The target was the ribosomal processing cysteine protease Prp from Peptoniphilaceae.

Target sequence: MVEVTLYREDDLYFGFSSKGHADYGDSEYDIVCAGVSILTQTLYFQAINNLGIAEGDIYDEQDSGYLKVVFKNKSDYIKLQDSFLFLIEGLSLLEKNYSEHVMLKVDNNSQEVG

Starting minibinder sequence: MSERERRKEEFLRRARKIGRRVVEELAREFPEYRPLAERVAEFLLEILEPLADDYGVGRPASEEFAEQVFRLMIQVAIEEARRQ

This is the structural model for those sequences.
Amino acid sequence: MVEVTLYREDDLYFGFSSKGHADYGDSEYDIVCAGVSILTQTLYFQAINNLGIAEGDIYDEQDSGYLKVVFKNKSDYIKLQDSFLFLIEGLSLLEKNYSEHVMLKVDNNSQEVG
Amino acid sequence: MSERERRKEEFLRRARKIGRRVVEELAREFPEYRPLAERVAEFLLEILEPLADDYGVGRPASEEFAEQVFRLMIQVAIEEARRQ
């Protein structure tokens, strides 16, 4: 089960975390983990390549089976919303097609700090 | 057909053209990954379709946004496949 949590404050998305592994037994063909990875990396690269967000304004944390990304600068939130809505729609499509392997959650009024 | 529905249909038609163009460009550089690029482009269109419903009234399913996400997501997918 891969669990993805979207962080939201004042109706603005500002980060996410993902935790766990899809339970297919072969990580090379784990389409759920690959899909989540591709979607989340696309958001990150959209932010730095096309939205002009500085890498120093992004908090990231990695551990085995865990990834967290939080945008530190509240002035960046508005320009990220289209990218977060795209991420959410992509994760929702994965959840619909692989519901036993993906859970998408939204944490409203998140206390996460980048 | 309402103006909102006409704008949505036009956006999706243009997004399909953008997706085909990006696939052709990236497949010229990585010919062996054309099937992967095509599959990712179809997934992107599935993501964009409900967003075009929401943004038929003005939030951005713009052509610039569509091209940015087609290019990045296909590039990321190819790079992930190449590392394996």

All structures and changes in binding were predicted by computation, and none was confirmed by measurement.

In step 1, binder phenylalanine 43 was mutated to tyrosine and leucine 51 to proline, both in helix 2. The variant was predicted to bind far worse than the starting design. Phe43 had rested against target Leu39, Gly90, Leu93 and Leu94, and Leu51 against target Leu85, Phe86 and Glu89. The variant could not be placed reliably on the target, so its contacts were unknown. A buried hydroxyl or a helix distorted by proline could each explain the loss.

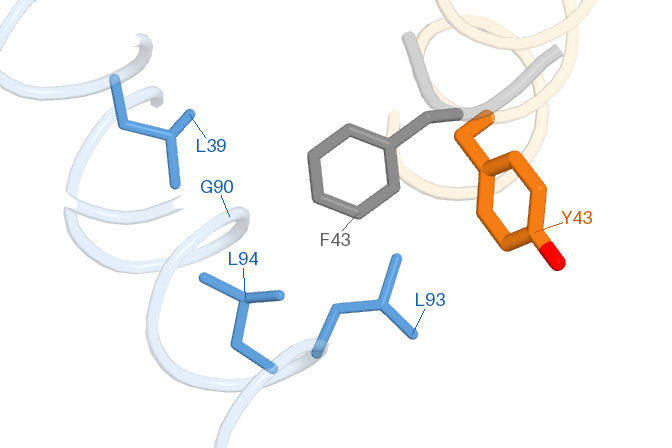
Phenylalanine 43 to tyrosine, overlaid on the earlier pose, with the old side chain gray, the new one orange, and target Leu39, Gly90, Leu93 and Leu94 blue. These views use one predicted model apiece and draw its polar contacts as dashes; some don't hold up in repeat predictions, and the text doesn't count them.

Step 2 changed glutamine 68 and valine 76, both in helix 3, to alanine. Predicted recognition of the target was far poorer. Gln68 had hydrogen-bonded to target Gln46 and touched Asn50, while Val76 had met target Ile38 and Gln41. No dependable complex emerged, but alanine's methyl group can neither form that hydrogen bond nor fill valine's space.

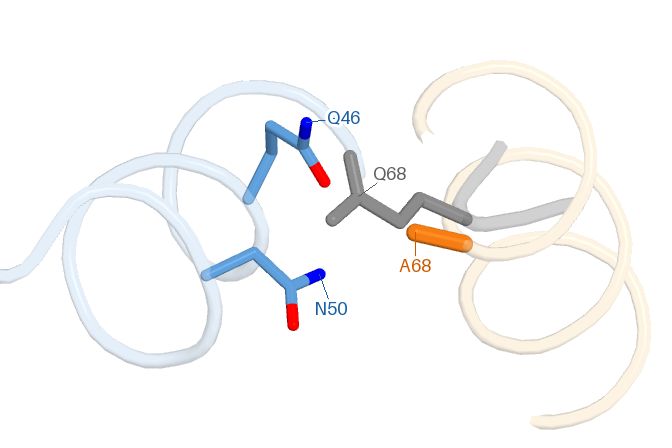
Glutamine 68 to alanine, overlaid on the earlier pose beside target Gln46 and Asn50.

Step 3 compared proline 60 to lysine with the best design so far, still the starting sequence: predicted binding was weaker. Pro60, in the loop between helices 2 and 3, had leaned on target Asp82. Lysine might have paired with that acid, yet no clear binding mode appeared. Proline's rigidity may have mattered more than added charge.

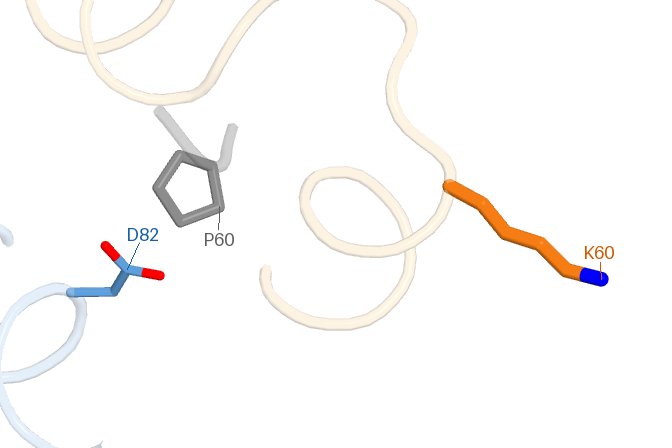
Proline 60 to lysine, overlaid on the earlier pose beside target Asp82.

In step 4, proline 50 to aspartate made the modelled association much weaker than in the best design so far. Pro50, in helix 2, had lain against target Glu89. The new arrangement was uncertain, but repulsion between neighbouring carboxylates was a plausible cause.

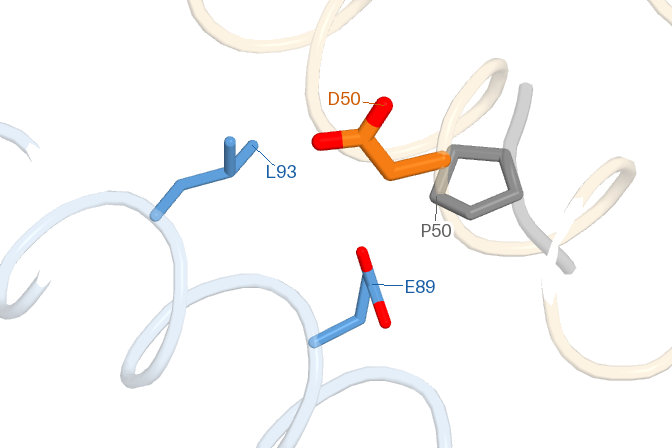
Proline 50 to aspartate, with target Glu89 and Leu93.

The predicted effect of step 5, methionine 73 to isoleucine, was much weaker binding. Met73 had reached from helix 3 to target Ile38, Leu39 and Phe86. Although the variant's contacts were unresolved, a shorter, branched side chain probably could not follow flexible methionine among these nonpolar groups.

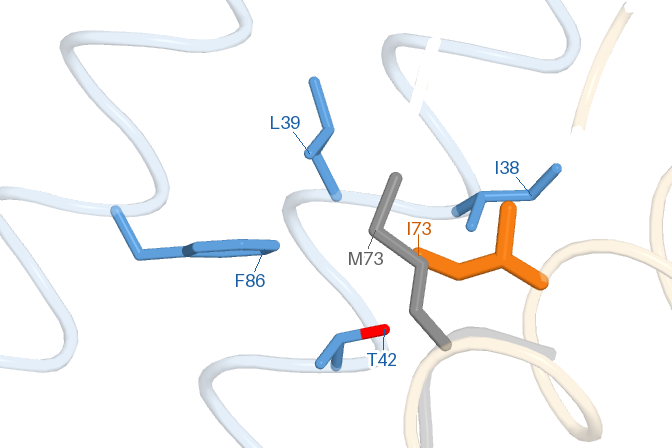
Methionine 73 to isoleucine, with target Ile38, Leu39, Thr42 and Phe86.

The step 6 variant, phenylalanine 43 to alanine, was predicted to bind far worse. It had no well-defined position on the target. Removing the ring presumably uncovered the patch around target Gly90, where the lack of a side chain leaves room among the leucines.

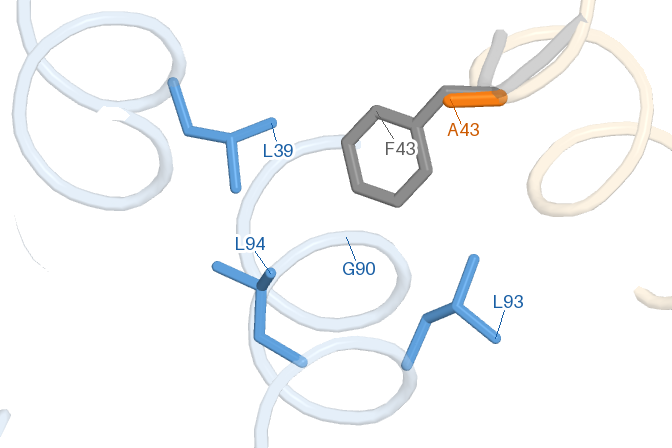
Phenylalanine 43 to alanine, overlaid on the earlier pose beside target Leu39, Gly90, Leu93 and Leu94.

Step 7 combined phenylalanine 43 to tryptophan with valine 76 to histidine, and computed recognition was far poorer. Neither new side chain could be located with confidence. Tryptophan may have been too large for the space over target Gly90, or histidine too polar beside target Ile38.

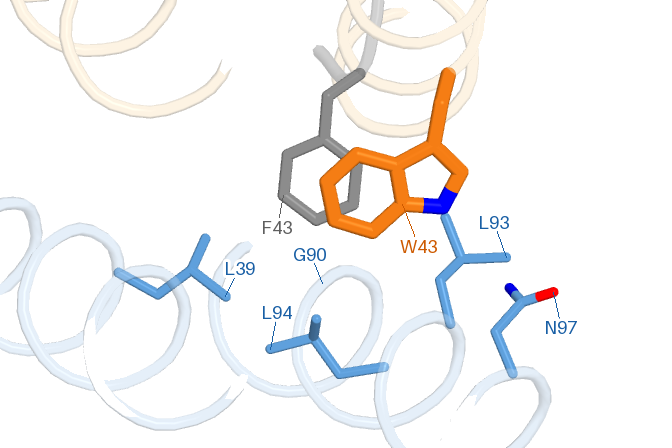
Phenylalanine 43 to tryptophan, with target Leu39, Gly90, Leu93, Leu94 and Asn97.

Step 8 set leucine 48 to isoleucine against the best design so far: predicted binding was much weaker. Leu48, in helix 2, had touched target Phe86. Isoleucine is equally large and nonpolar, and without a trustworthy structure the contacts did not explain so great a loss.

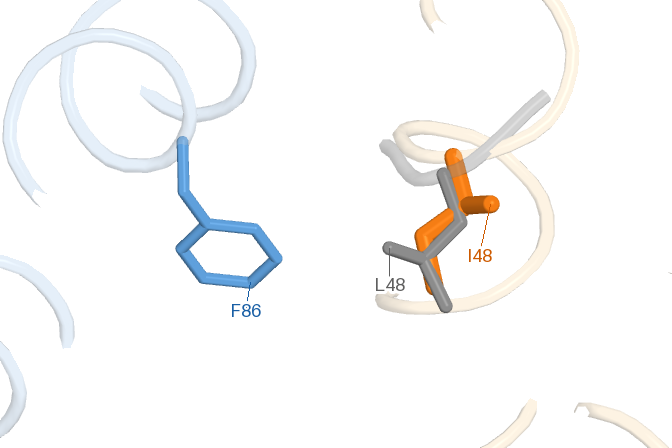
Leucine 48 to isoleucine, overlaid on the earlier pose beside target Phe86.

In step 9, with phenylalanine 43 to glutamate and proline 60 to alanine, the modelled association was far weaker. The geometry was uncertain. A charge facing the target's leucines would be costly to bury, and the loop beside target Asp82 may also have loosened.

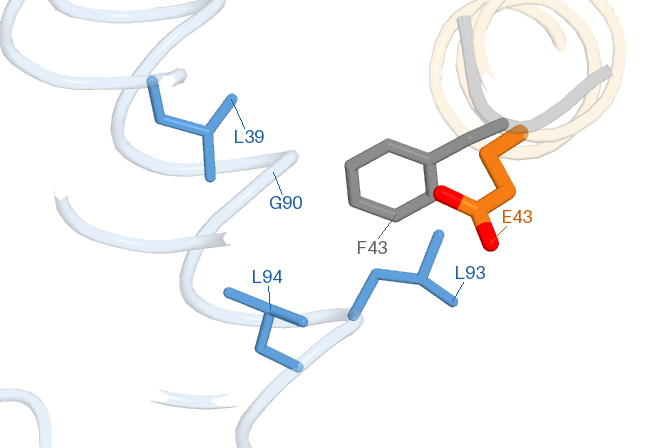
Phenylalanine 43 to glutamate, overlaid on the earlier pose beside target Leu39, Gly90, Leu93 and Leu94.

Step 10 made the valine 76 to alanine mutation alone, and its expected effect was much weaker binding. No reliable complex was obtained, but lost packing against target Ile38 and Gln41 was the likely reason. This mutation could thus account for step 2, leaving the importance of binder Gln68 open.

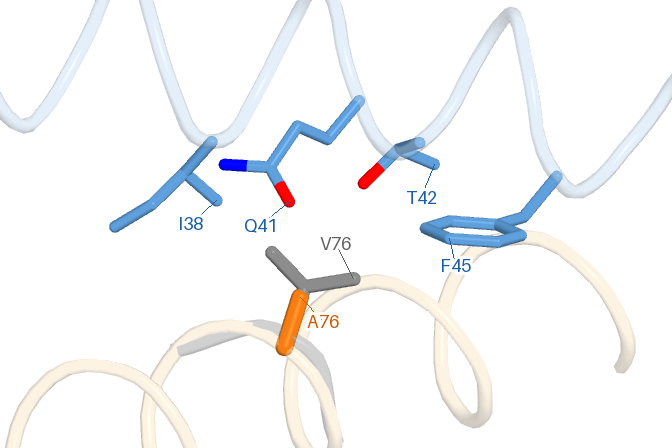
Valine 76 to alanine, overlaid on the earlier pose beside target Ile38, Gln41, Thr42 and Phe45.

Step 11 changed leucine 44 to phenylalanine and glutamine 68 to methionine. The variant was predicted to bind far worse. Leu44, in helix 2, had adjoined target Phe86, where another ring might cause crowding, and methionine could not replace the hydrogen bond to target Gln46. The model was too uncertain to distinguish these causes.

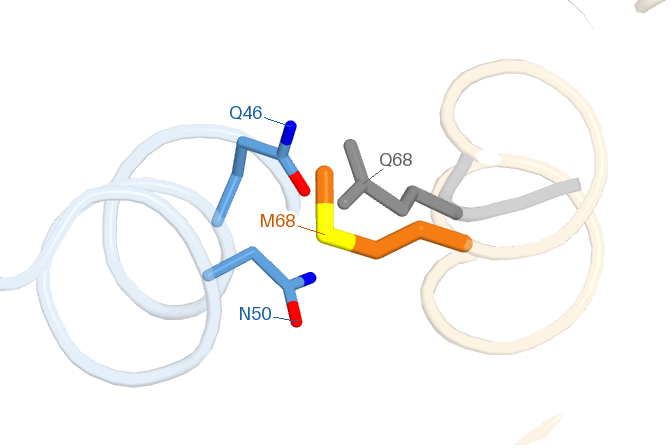
Glutamine 68 to methionine, overlaid on the earlier pose beside target Gln46 and Asn50.

In step 12, the loop received arginine 59 to lysine and proline 60 to histidine. Predicted recognition was far poorer. Arg59 had formed a salt bridge with target Asp82, and the new contacts could not be established. Lysine kept the charge, so its shorter reach or the loss of proline may have been responsible.

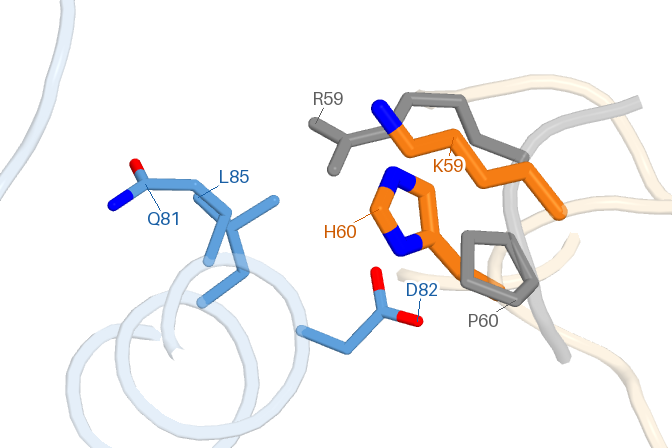
Arginine 59 to lysine and proline 60 to histidine, with target Gln81, Asp82 and Leu85.

Step 13 compared proline 50 to alanine plus valine 76 to isoleucine with the best design so far: predicted binding was much stronger, and both mutations were carried forward. Ile76 retained target Ile38 and Gln41 and added Thr42, which binder Val69 and Met73 now also reached. Ala50 only grazed target Glu89, while binder Asp54 came close to that like charge. Isoleucine's extra carbon may have improved packing, and alanine may have steadied helix 2, but their contributions were not separated.

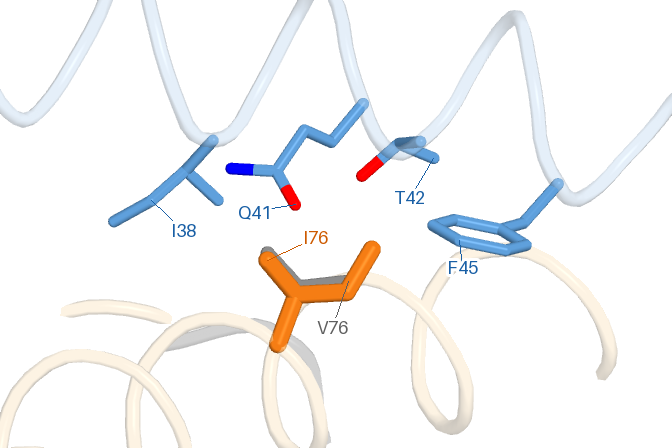
Valine 76 to isoleucine, with target Ile38, Gln41, Thr42 and Phe45.

In step 14, with isoleucine 47 to arginine and isoleucine 76 to leucine, the modelled association was far weaker than in the step 13 design. Ile47, in helix 2, had covered target Phe86, Glu89, Gly90 and Leu93. No convincing fit was found. Arginine may have buried a charge on this largely nonpolar surface, or leucine's different branching may have fitted poorly beside target Thr42.

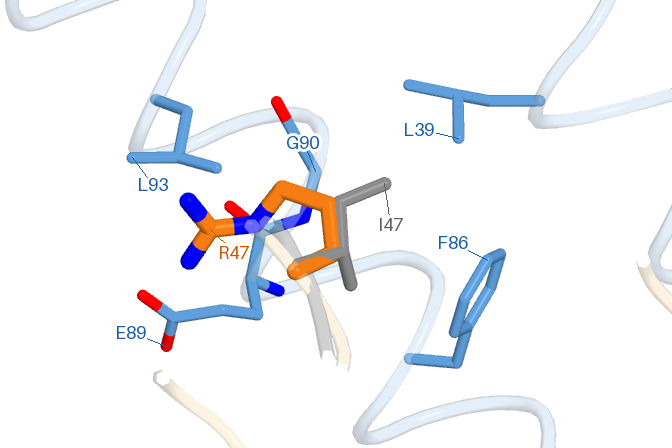
Isoleucine 47 to arginine, overlaid on the earlier pose beside target Leu39, Phe86, Glu89, Gly90 and Leu93.

The predicted effect of step 15, glutamate 80 to methionine, was much stronger binding, and the mutation was kept. Glu80, in helix 3, had hydrogen-bonded to target Ser37 and Gln41, whereas Met80 lay against Ser37 and Ile38. Elsewhere, binder Pro60 gained contact with target Asp82 and Leu85, and binder Val69 lost target Thr42. Hydrogen bonds must repay the cost of stripping water from a charged group, so nonpolar packing probably offered the greater net benefit here.

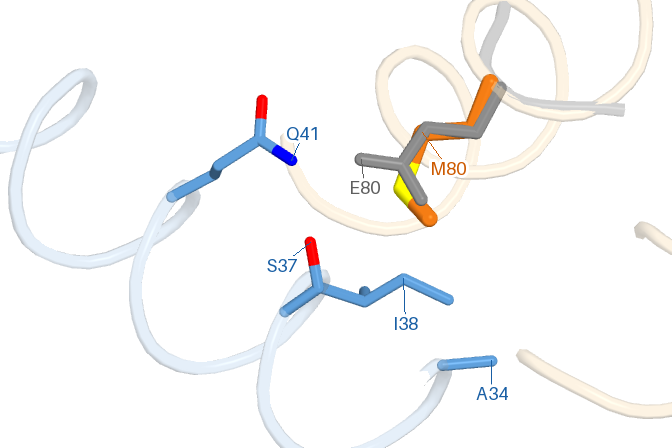
Glutamate 80 to methionine, with target Ala34, Ser37, Ile38 and Gln41.

Step 16 changed leucine 44 to valine and aspartate 54 to arginine, both in helix 2. The variant was predicted to bind better and became the best design so far. Val44 still touched target Phe86, and Arg54 formed a salt bridge with target Glu89, where aspartate had presented a like charge. Turning repulsion into attraction was a plausible explanation, although neither mutation was tested alone.

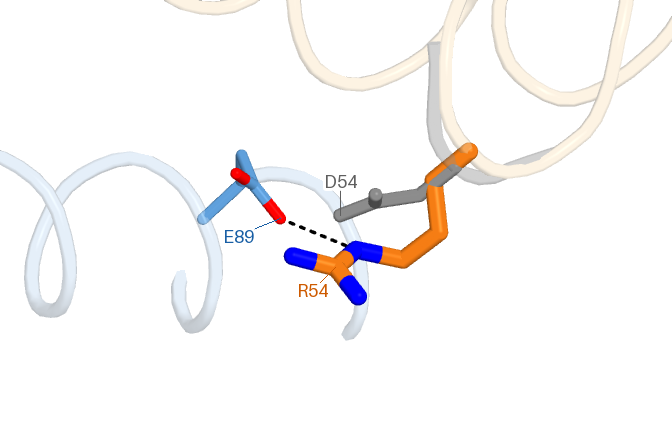
Aspartate 54 to arginine, with target Glu89.

Step 17 combined isoleucine 47 to lysine with leucine 51 to valine, and computed recognition was far poorer. Both original residues had pressed against target Phe86 and Glu89, and their replacements could not be reliably positioned. As in step 14, a positive charge at position 47 may have been ill suited despite the nearby acid, while valine may have fallen short of target Leu85.

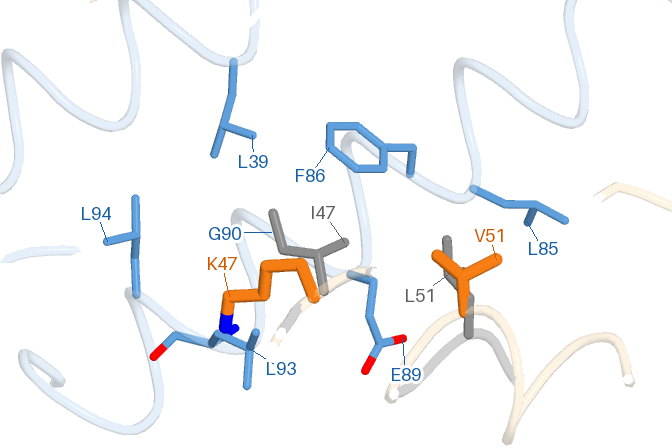
Isoleucine 47 to lysine and leucine 51 to valine, overlaid on the earlier pose, with target residues including Leu85, Phe86, Glu89 and Gly90.

Step 18 set glutamate 46 to methionine against the best design so far: predicted binding was about equivalent, and the mutation was not kept. Either side chain at this helix 2 position merely brushed target Leu93, although binder Leu48 regained contact with target Phe86. Methionine probably had little surface to cover here.

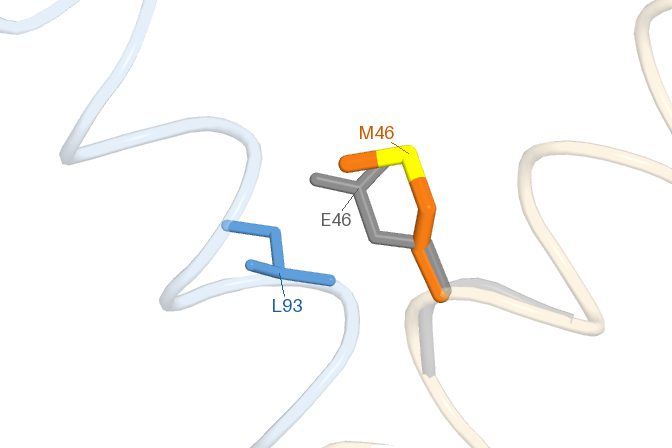
Glutamate 46 to methionine, with target Leu93.

In step 19, with phenylalanine 43 to glutamate and glutamate 46 to arginine, the modelled association was weaker. Glu43 made no lasting contact with the patch phenylalanine had covered, and Arg46 only skimmed target Leu93. Binder Val44 lost target Phe86 as binder Leu48 gained it, and binder Ala77 lost target Ile38. Given steps 6 and 18, the missing ring was the likelier cause.

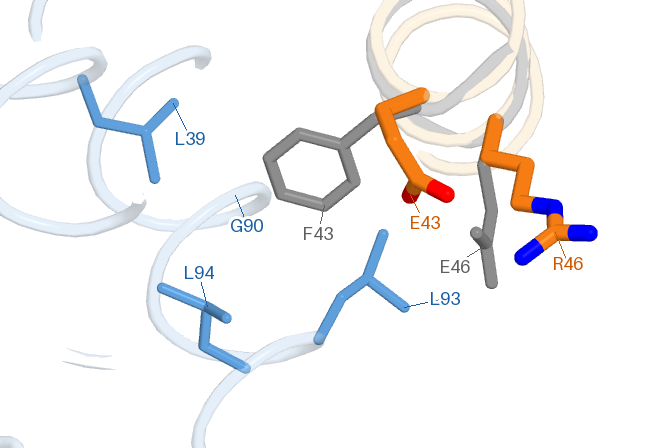
Phenylalanine 43 to glutamate and glutamate 46 to arginine, with target Leu39, Gly90, Leu93 and Leu94.

The best design overall was that of step 16, predicted to bind far better than the start through a confidently modelled interface. It carried leucine 44 to valine, proline 50 to alanine, aspartate 54 to arginine, valine 76 to isoleucine and glutamate 80 to methionine.

Final sequence: MSERERRKEEFLRRARKIGRRVVEELAREFPEYRPLAERVAEFVLEILEALADRYGVGRPASEEFAEQVFRLMIQIAIEMARRQ

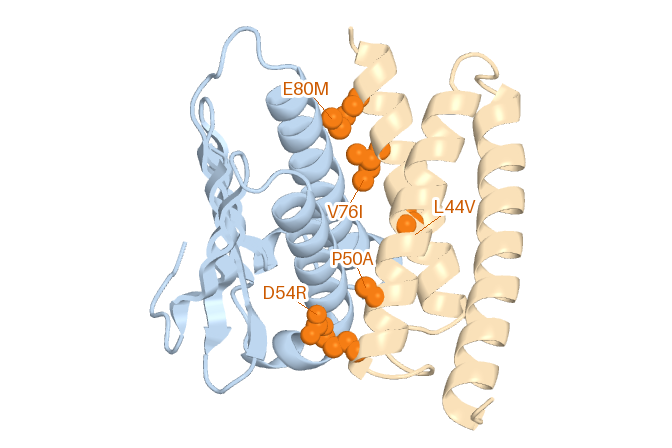
The final complex, with the target pale blue, the binder pale orange and the mutated side chains as orange spheres.

The predictions favored a binder that laid nonpolar side chains across the target's helices. On helix 2, this meant phenylalanine at 43 over target Gly90 and its neighbouring leucines, with aliphatic residues at 44, 47, 48 and 51 around target Phe86. On helix 3, it meant flexible methionine at 73, isoleucine at 76 and methionine at 80, all near target Ile38. Binder Phe65, Val69, Leu72 and Ala77 also lined the interface but were never varied.

Around this core, the favored design had Arg54 facing target Glu89, Arg59 and a rigid Pro60 beside target Asp82, and Gln68 hydrogen-bonded to target Gln46. The predictions disfavored alanine at 43 or 76, isoleucine at 48 or 73, an acid at 50 and lysine at 60. Paired mutations also argued, less directly, against charge at 43 or 47 and proline at 51.